# Nanobody substitutions against a HIT domain protein

The target is a HIT domain-containing protein from Pseudomonadota, and the sequence shown may be just one domain of it. Its site combines strand residues, an adjoining loop and an alanine-rich stretch of helix.

Target sequence: MTDAFALDPRLAADTVVVGDLPLAQVLLMDDARYPWLILVPRRPDVSELTDLSAEDGDTLSREVRLAVGVMQALAKPDKVNVAALGNVVSQLHVHVVGRFRSDPAWPGPVWGQGEARPYPPHARAQLVERAAALFAAA

Starting nanobody (VHH) sequence: QLQLVESGGGLVQAGGSLRLSCTASGSTYRMGWFRQGPGKEREFVASIIVSDGSTYYVDSVKGRFTISRDNAKNTLYLQMNSLKSEDTAVYYCAAQTKKRSFRYDHWGKGTRVTVSS

Predicted structure:
């Protein structure tokens, strides 16, 4: 049973679980500077998009689109950035980041900009539940 | 098996009010109301987290509809005020029993609301 899906420990350390879509586990990045969701396909040994079956790839695409819609409703950002960056954490994970023209990194990407600012625990829990409600409503 | 039974639907004139009820036969994590108008897809209306009473509404009903729950009676309510013809739909009670899953996994049979001009 060594082939079961397991979330990369580094992703787990930086995030909290929002819930599960049919394929992807949905995480909230613990960084109050940006509204930031991460989708991780629950398949073992997947590091690149091409490691997914065609069916799972199509499912992931639909789930990313759903997450963009949730981000739009959740934060009403000026833009949503979608990216998969695997140089540090090789497990395939897709970022969905709400961006504002006033955010600290605008117009650049959020990676490599300043230091993460953890949410206060009660605010984090509220944001998780709001995101979960939006996913459930879709 | 968890059962959800709606009541309170009917015919009401525009501008009127109606209160829907839904009795659940067991434990739930989140409860909600959905509706489906003629020839339309089912749409989310409102939800409530059972443990702390947190609520969420679709924008089109904010200020007009109020979701609430009586924990002792295990009964969900939807108070609908200032009704409009576009609120005409079958209203479904729904429950999510698994906190981690986003899916509403139990559904009532629906109660019809008709708003006449």
């Amino acid at each position: 049973m060594t082939d079961a899906f397991a979330l990369d420990p580094r992703l787990a350390a930086d995030t909290v679980v929002v819930g599960d879509l049919p394929l992807a586990q949905v995480l909230l990045m613990d960084d109050a500077r940006y509204p930031w969701l991460i989708l991780v396909p629950r398949r073992p040994d997947v590091s690149e998009l091409t490691d997914l079956s065609a069916e799972d790839g199509d499912t992931l695409s639909r789930e990313v689109r759903l997450a963009v819609g949730v981000m739009q409703a959740l934060a009403k950002p000026d833009k949503v950035n979608v990216a998969a960056l695997g140089n540090v954490v090789s497990q395939l994970h897709v970022h969905v980041v709400g961006r504002f023209r006033s955010d600290p990194a605008w117009p650049g990407p959020v990676w490599g900009q300043g230091e993460a600012r953890p949410y206060p625990p009660h605010a984090r829990a509220q944001l998780v539940e709001r995101a979960a409600a939006l996913f459930a409503a879709a | 098996q968890l059962q959800l039974v709606e009541s309170g639907g009917g015919l009401v004139q525009a501008g009127g009010s109606l209160r829907l009820s839904c009795t659940a036969s067991g434990s739930t994590y989140r409860m909600g109301w959905f509706r489906q108008g003629p020839g339309k897809e089912r749409e989310f209306v409102a939800s409530i987290i059972v443990s702390d009473g947190s609520t969420y509404y679709v924008d089109s009903v904010k200020g007009r509809f109020t979701i609430s729950r009586d924990n002792a009676k295990n009964t969900l309510y939807l108070q609908m005020n200032s009704l409009k013809s576009e609120d005409t739909a079958v209203y479904y009670c729904a429950a999510q029993t698994k906190k981690r899953s986003f899916r509403y996994d139990h559904w009532g049979k629906g109660t019809r609301v008709t708003v006449s001009s």

All structures and binding outcomes here are computed predictions, and none comes from a laboratory measurement. Residues are numbered sequentially along each chain, with no antibody numbering scheme.

On the target, the strands supply V17, V18, G19, D20, Q25 and V26, the loop supplies L21, and the helix supplies E129, A132, A133, F135, A136 and A137. The mutants form a ranked series. Each is made from, and compared with, the best design so far, called the template.

1. What does F102W do in the binder's CDR3, its third complementarity-determining region? This mutant is predicted to bind much more weakly. Binder F102 sits between strand and helix, against target V18, G19, D20, L21, V26, A132, F135 and A136. With tryptophan there is no reliable model of the complex, so its contacts are unknown. The likely reason is that the double ring is too large for this enclosed space. The template keeps F102.

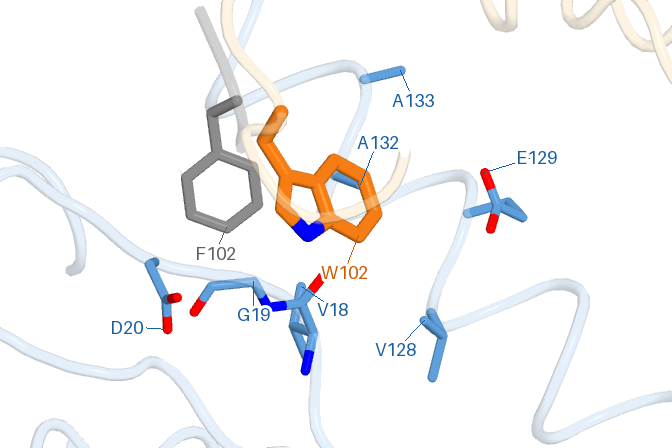
F102W laid onto the template's pose near target V18, G19, D20 and A132, with the old side chain gray, the new one orange and target residues blue. Only one of the repeated predictions is pictured each time, with dashes for its possible hydrogen bonds; the text follows the consensus of the predictions, so the two can differ.

2. How does Y29P, in the binder's CDR1, fare? It is predicted to bind worse. In the template, Y29 makes a hydrogen bond to target E129 on the helix, whereas the proline mutant cannot be placed with confidence. Proline has no donor for that bond and also restricts the backbone, and either could contribute. Tyrosine stays.

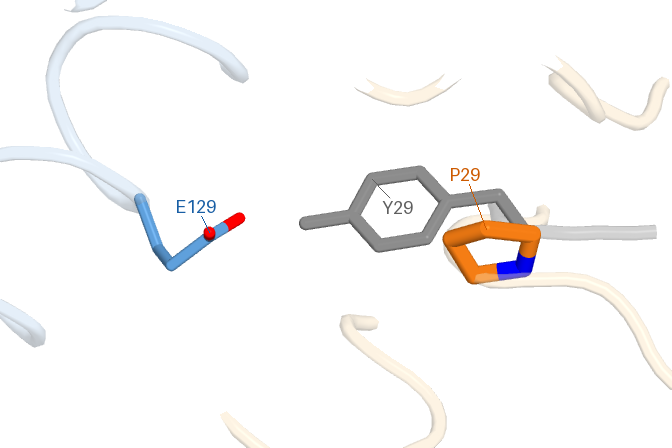
Y29P beside target E129.

3. What follows from Y104L, toward the end of CDR3? Predicted binding becomes much weaker. Binder Y104 rests against target A136, and with leucine the binder's position is uncertain. Alanine's small side chain leaves a shallow surface, which a flat ring may cover better than a shorter, branched side chain. The substitution is dropped.

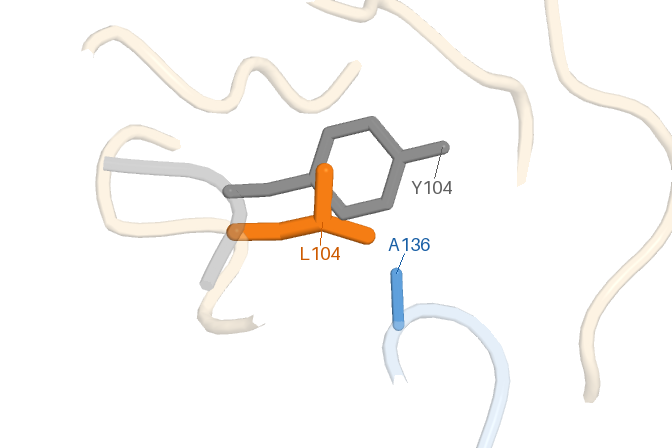
Y104L beside target A136.

4. What happens with Y29F, which removes the hydroxyl from the CDR1 tyrosine? The mutant is predicted to bind far worse. Phenylalanine keeps the ring but cannot make the hydrogen bond to target E129, and no dependable complex emerges. Since the hydroxyl is the only difference, that bond probably matters. The contacts do not explain why proline, which also lacks the hydroxyl, costs less. Y29 remains.

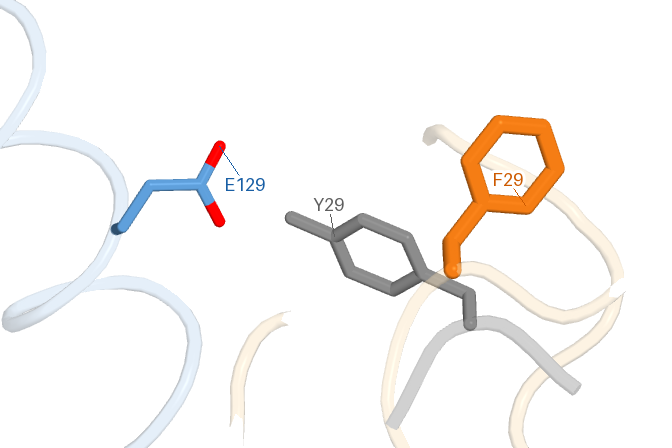
Y29F with target E129.

5. How does R30N, also in CDR1, compare with the template? It is predicted to bind more weakly. Binder R30 forms a salt bridge with target E129, the same carboxylate that Y29 reaches. The asparagine mutant has no trustworthy placement, but a short, neutral amide cannot form a salt bridge, and the loss of charge and reach is a plausible cause. Arginine is retained.

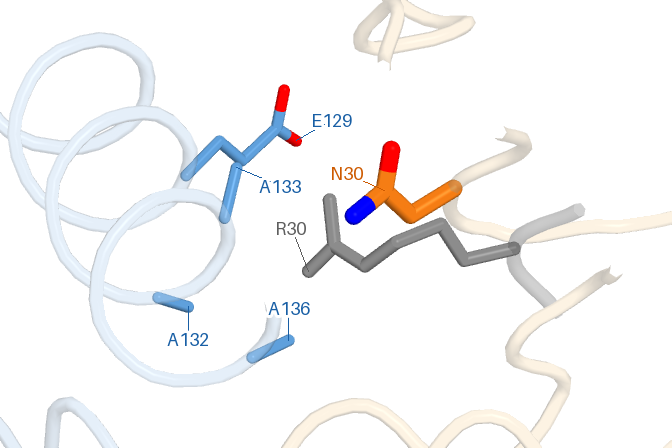
R30N near target E129, A132, A133 and A136.

6. What is the effect of R100D in CDR3? Much worse binding is predicted. Binder R100 lies along target G19 and D20, and holds D20 through both a salt bridge and a hydrogen bond between their backbones. Aspartate would put a negative charge near that acidic residue and offer less chain for packing. This is an inference, since the mutant's bound arrangement is unresolved. The template is unchanged.

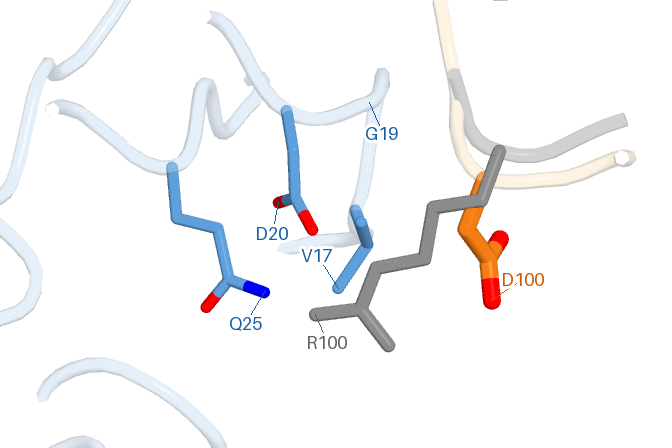
R100D near target V17, G19, D20 and Q25.

7. What about K99H, one residue earlier in CDR3? This mutant is predicted to bind far more weakly. Binder K99 only grazes target E129, and the histidine version gives no reliable complex, so the contacts do not account for so large a loss. Lysine might supply useful positive charge near the glutamate or help shape the loop. K99 is kept.

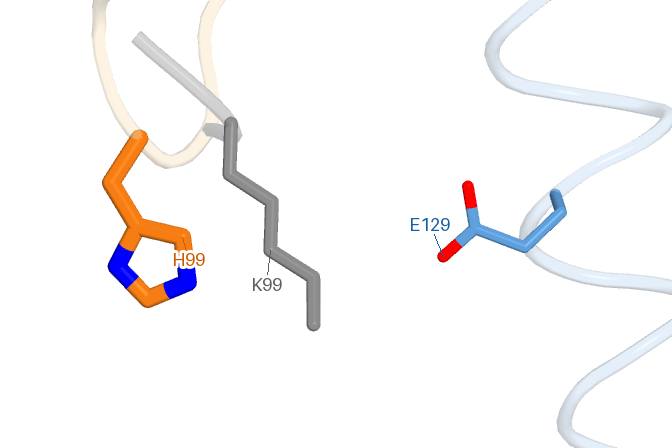
K99H beside target E129.

8. What does Y104F, the removal of a hydroxyl in CDR3, bring? It is predicted to bind about as well as the template. Phenylalanine lies against target A136 just as tyrosine does, and binder R100 picks up a contact with target V17. Taken with Y104L, this suggests that position 104 depends on its ring and can spare its hydroxyl, in contrast to position 29. With no clear gain, Y104 stays.

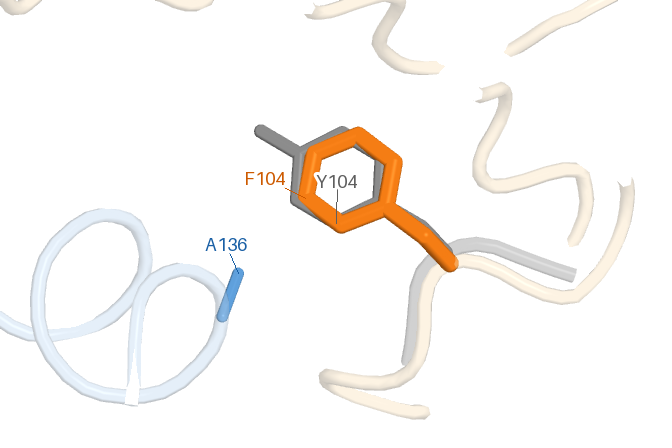
Y104F with target A136.

9. How does the binder respond to R100H? The prediction is for much weaker binding. Arginine's packing on target G19 and D20 and its bonds to D20 give way to a complex too uncertain to read. Histidine is shorter and mostly uncharged at neutral pH. Because it fares badly as aspartate does, simply avoiding a negative charge seems insufficient, and the position probably needs length, positive charge or both. R100 remains.

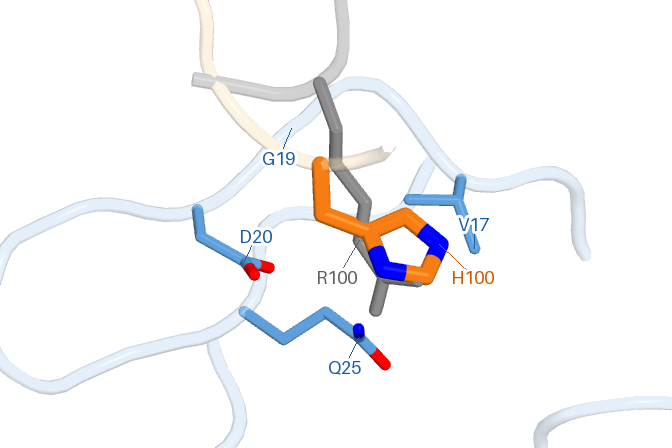
R100H near target V17, G19, D20 and Q25.

10. Where does Y29E in CDR1 rank? It is predicted to bind much worse than the template. Tyrosine donates a hydrogen bond to target E129, while a charged glutamate cannot and may repel that residue. No binding geometry can be trusted for this mutant. Proline, phenylalanine and glutamate all lack tyrosine's hydroxyl, which is the simplest reading of their shared losses. The starting design is still the template.

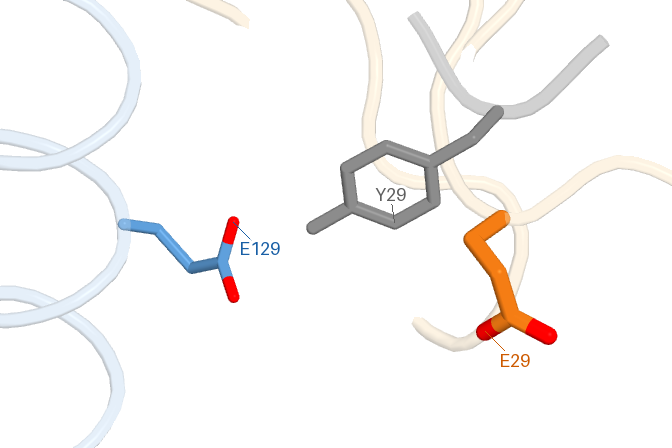
Y29E beside target E129.

11. What comes of S101I, between R100 and F102 in CDR3? The mutant is predicted to bind more tightly. Serine and isoleucine alike only brush target D20, but neighboring binder F102 gains a backbone hydrogen bond to the backbone of D20. The benefit therefore looks indirect. Isoleucine branches close to the main chain and favors extended conformations, so it may help align this segment with the target strand. S101I enters the template.

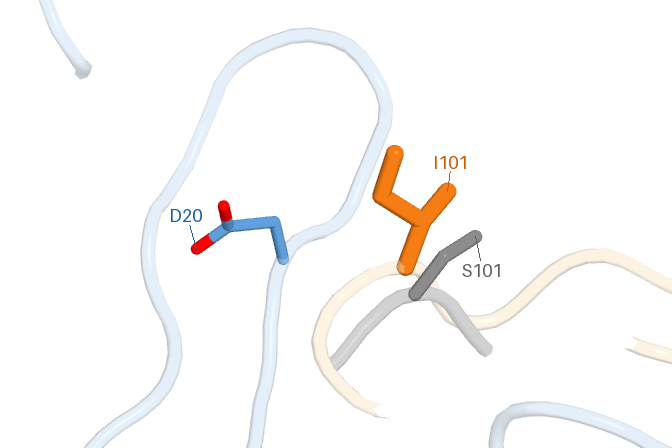
S101I beside target D20.

12. With I101 in place, what does F102Y do? It is predicted to bind far worse. In the template, F102 fills the largely nonpolar space lined by target V18, L21, V26, A132 and F135, and its backbone bonds to D20. The tyrosine mutant has no convincing bound structure. Its hydroxyl adds length and would be costly to bury without a partner, so crowding, as with tryptophan, or polarity may be responsible. The substitution is not kept.

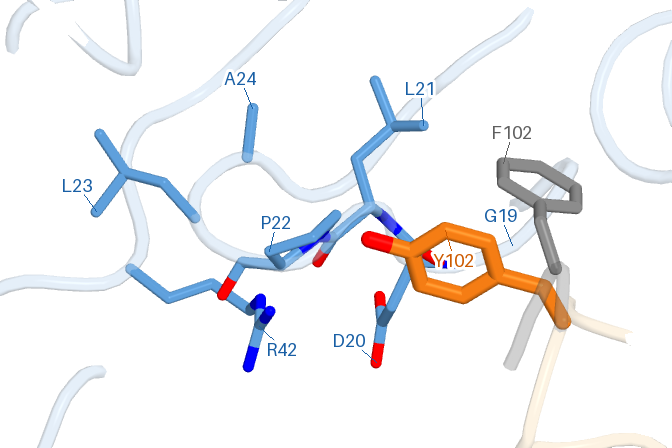
F102Y laid onto the template's pose near target G19, D20, L21 and P22.

13. What is the result of I49T, near the start of CDR2? Much tighter binding is predicted. Both side chains make only marginal contact with target E129, while binder R30 newly packs against target A133. A smaller, polar residue may suit the surroundings of the glutamate and let R30 settle against the helix, although these modest changes do not fully explain the size of the gain. The template now carries I49T+S101I.

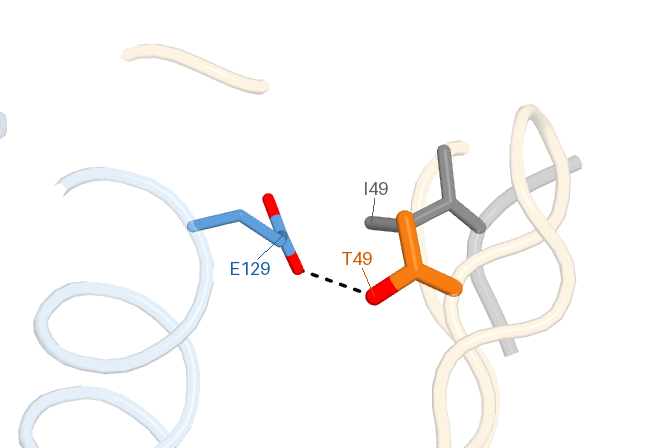
I49T beside target E129.

14. How does R30W in CDR1 fare on this template? This mutant is predicted to bind much more weakly. Binder R30 now both pairs with target E129 and lies against A133, whereas tryptophan leaves the docking in doubt. Its ring offers nonpolar surface but no charge. Asparagine and tryptophan both remove the salt bridge, and rigid bulk may add a further penalty, though the two mutants come from different templates. R30 stays.

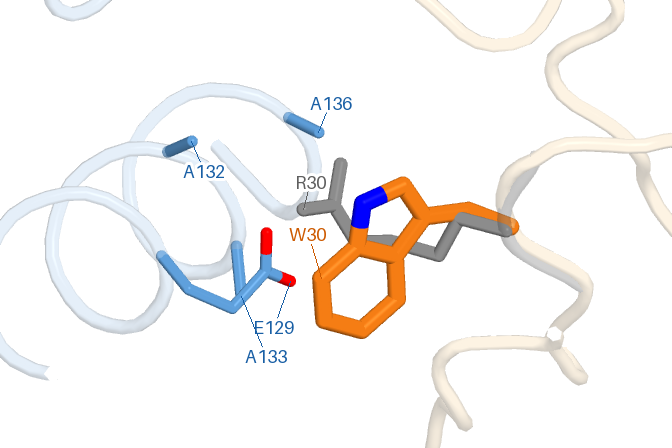
R30W laid onto the template's pose near target E129, A132, A133 and A136.

15. What does F102L change in CDR3? It is predicted to bind better. Leucine keeps the contacts with target V18, G19, D20, L21, A132 and F135, along with the backbone bond to D20, and gives up the one with V26. Since the larger tryptophan and tyrosine both lose ground, a compact hydrophobic side chain probably fits more comfortably between strand and helix. Touching more residues need not mean a better fit. F102L is carried forward.

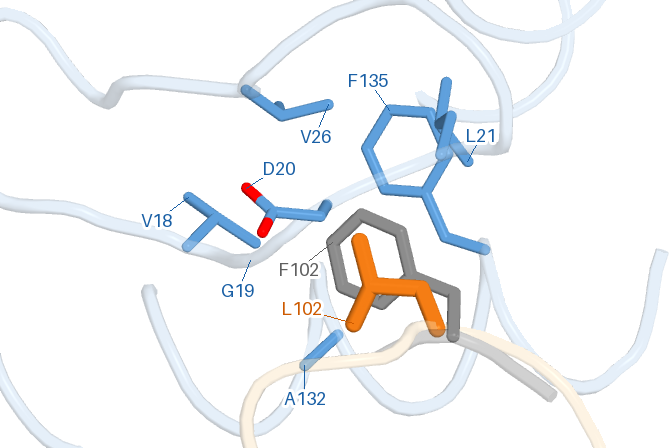
F102L among target V18, G19, D20, L21, V26, A132 and F135.

16. What happens with Q96I, early in CDR3? Predicted binding is essentially unchanged. Glutamine and isoleucine each scarcely reach target A136. Elsewhere, binder L102 gains a contact with target V26 and a backbone hydrogen bond to A136, and binder R103 meets target L21, while binder R100 loses its contact with target V17. These shifts bring no net advantage, so the template keeps Q96.

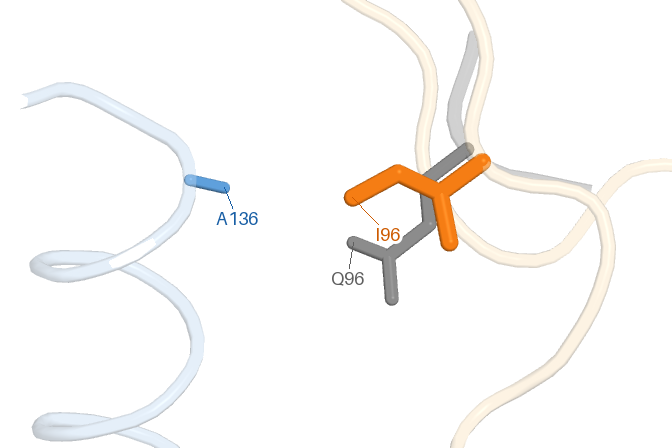
Q96I beside target A136.

The best design of the series is I49T+S101I+F102L, which is predicted to bind far more tightly than the start and has a confidently modelled interface. In that model, binder T49 packs against target E129 and makes a hydrogen bond to it, a closer contact than when the substitution first appears. Binder framework residue F44 lies against target A137, as it does at the start.

Final sequence: QLQLVESGGGLVQAGGSLRLSCTASGSTYRMGWFRQGPGKEREFVASITVSDGSTYYVDSVKGRFTISRDNAKNTLYLQMNSLKSEDTAVYYCAAQTKKRILRYDHWGKGTRVTVSS

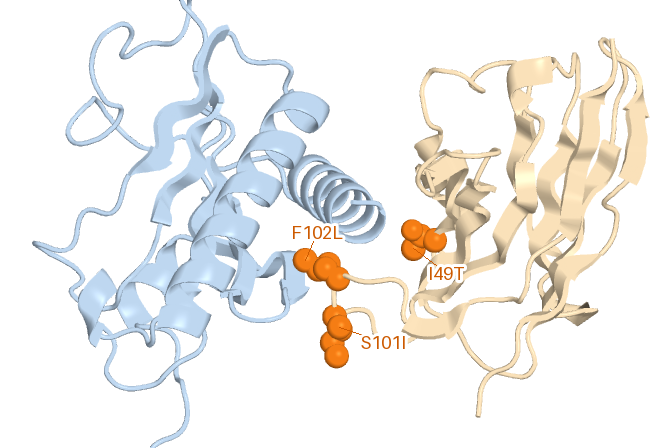
The whole final complex, with the target pale blue, the binder pale orange and the side chains that differ from the start shown as orange spheres.

Along the target's strand, the predictions favor a CDR3 whose backbone bonds to D20 from binder positions 100 and 102. Position 100 does best with arginine, which adds a salt bridge to D20, and isoleucine at 101 appears to support the backbone pairing. Position 102 calls for a hydrophobic side chain of moderate size, with leucine ahead of phenylalanine.

Along the helix, the predictions favor polar partners around target E129: the tyrosine hydroxyl at binder position 29, arginine at 30 and threonine at 49, with lysine retained nearby at 99. Target A136 is best covered by an aromatic ring at binder position 104, either tyrosine or phenylalanine.

The predictions argue against tryptophan or tyrosine at binder position 102, leucine at 104 and loss of the hydroxyl at 29. They also disfavor giving up the positive residues at 30, 99 or 100, or placing an acidic side chain opposite target D20 or E129.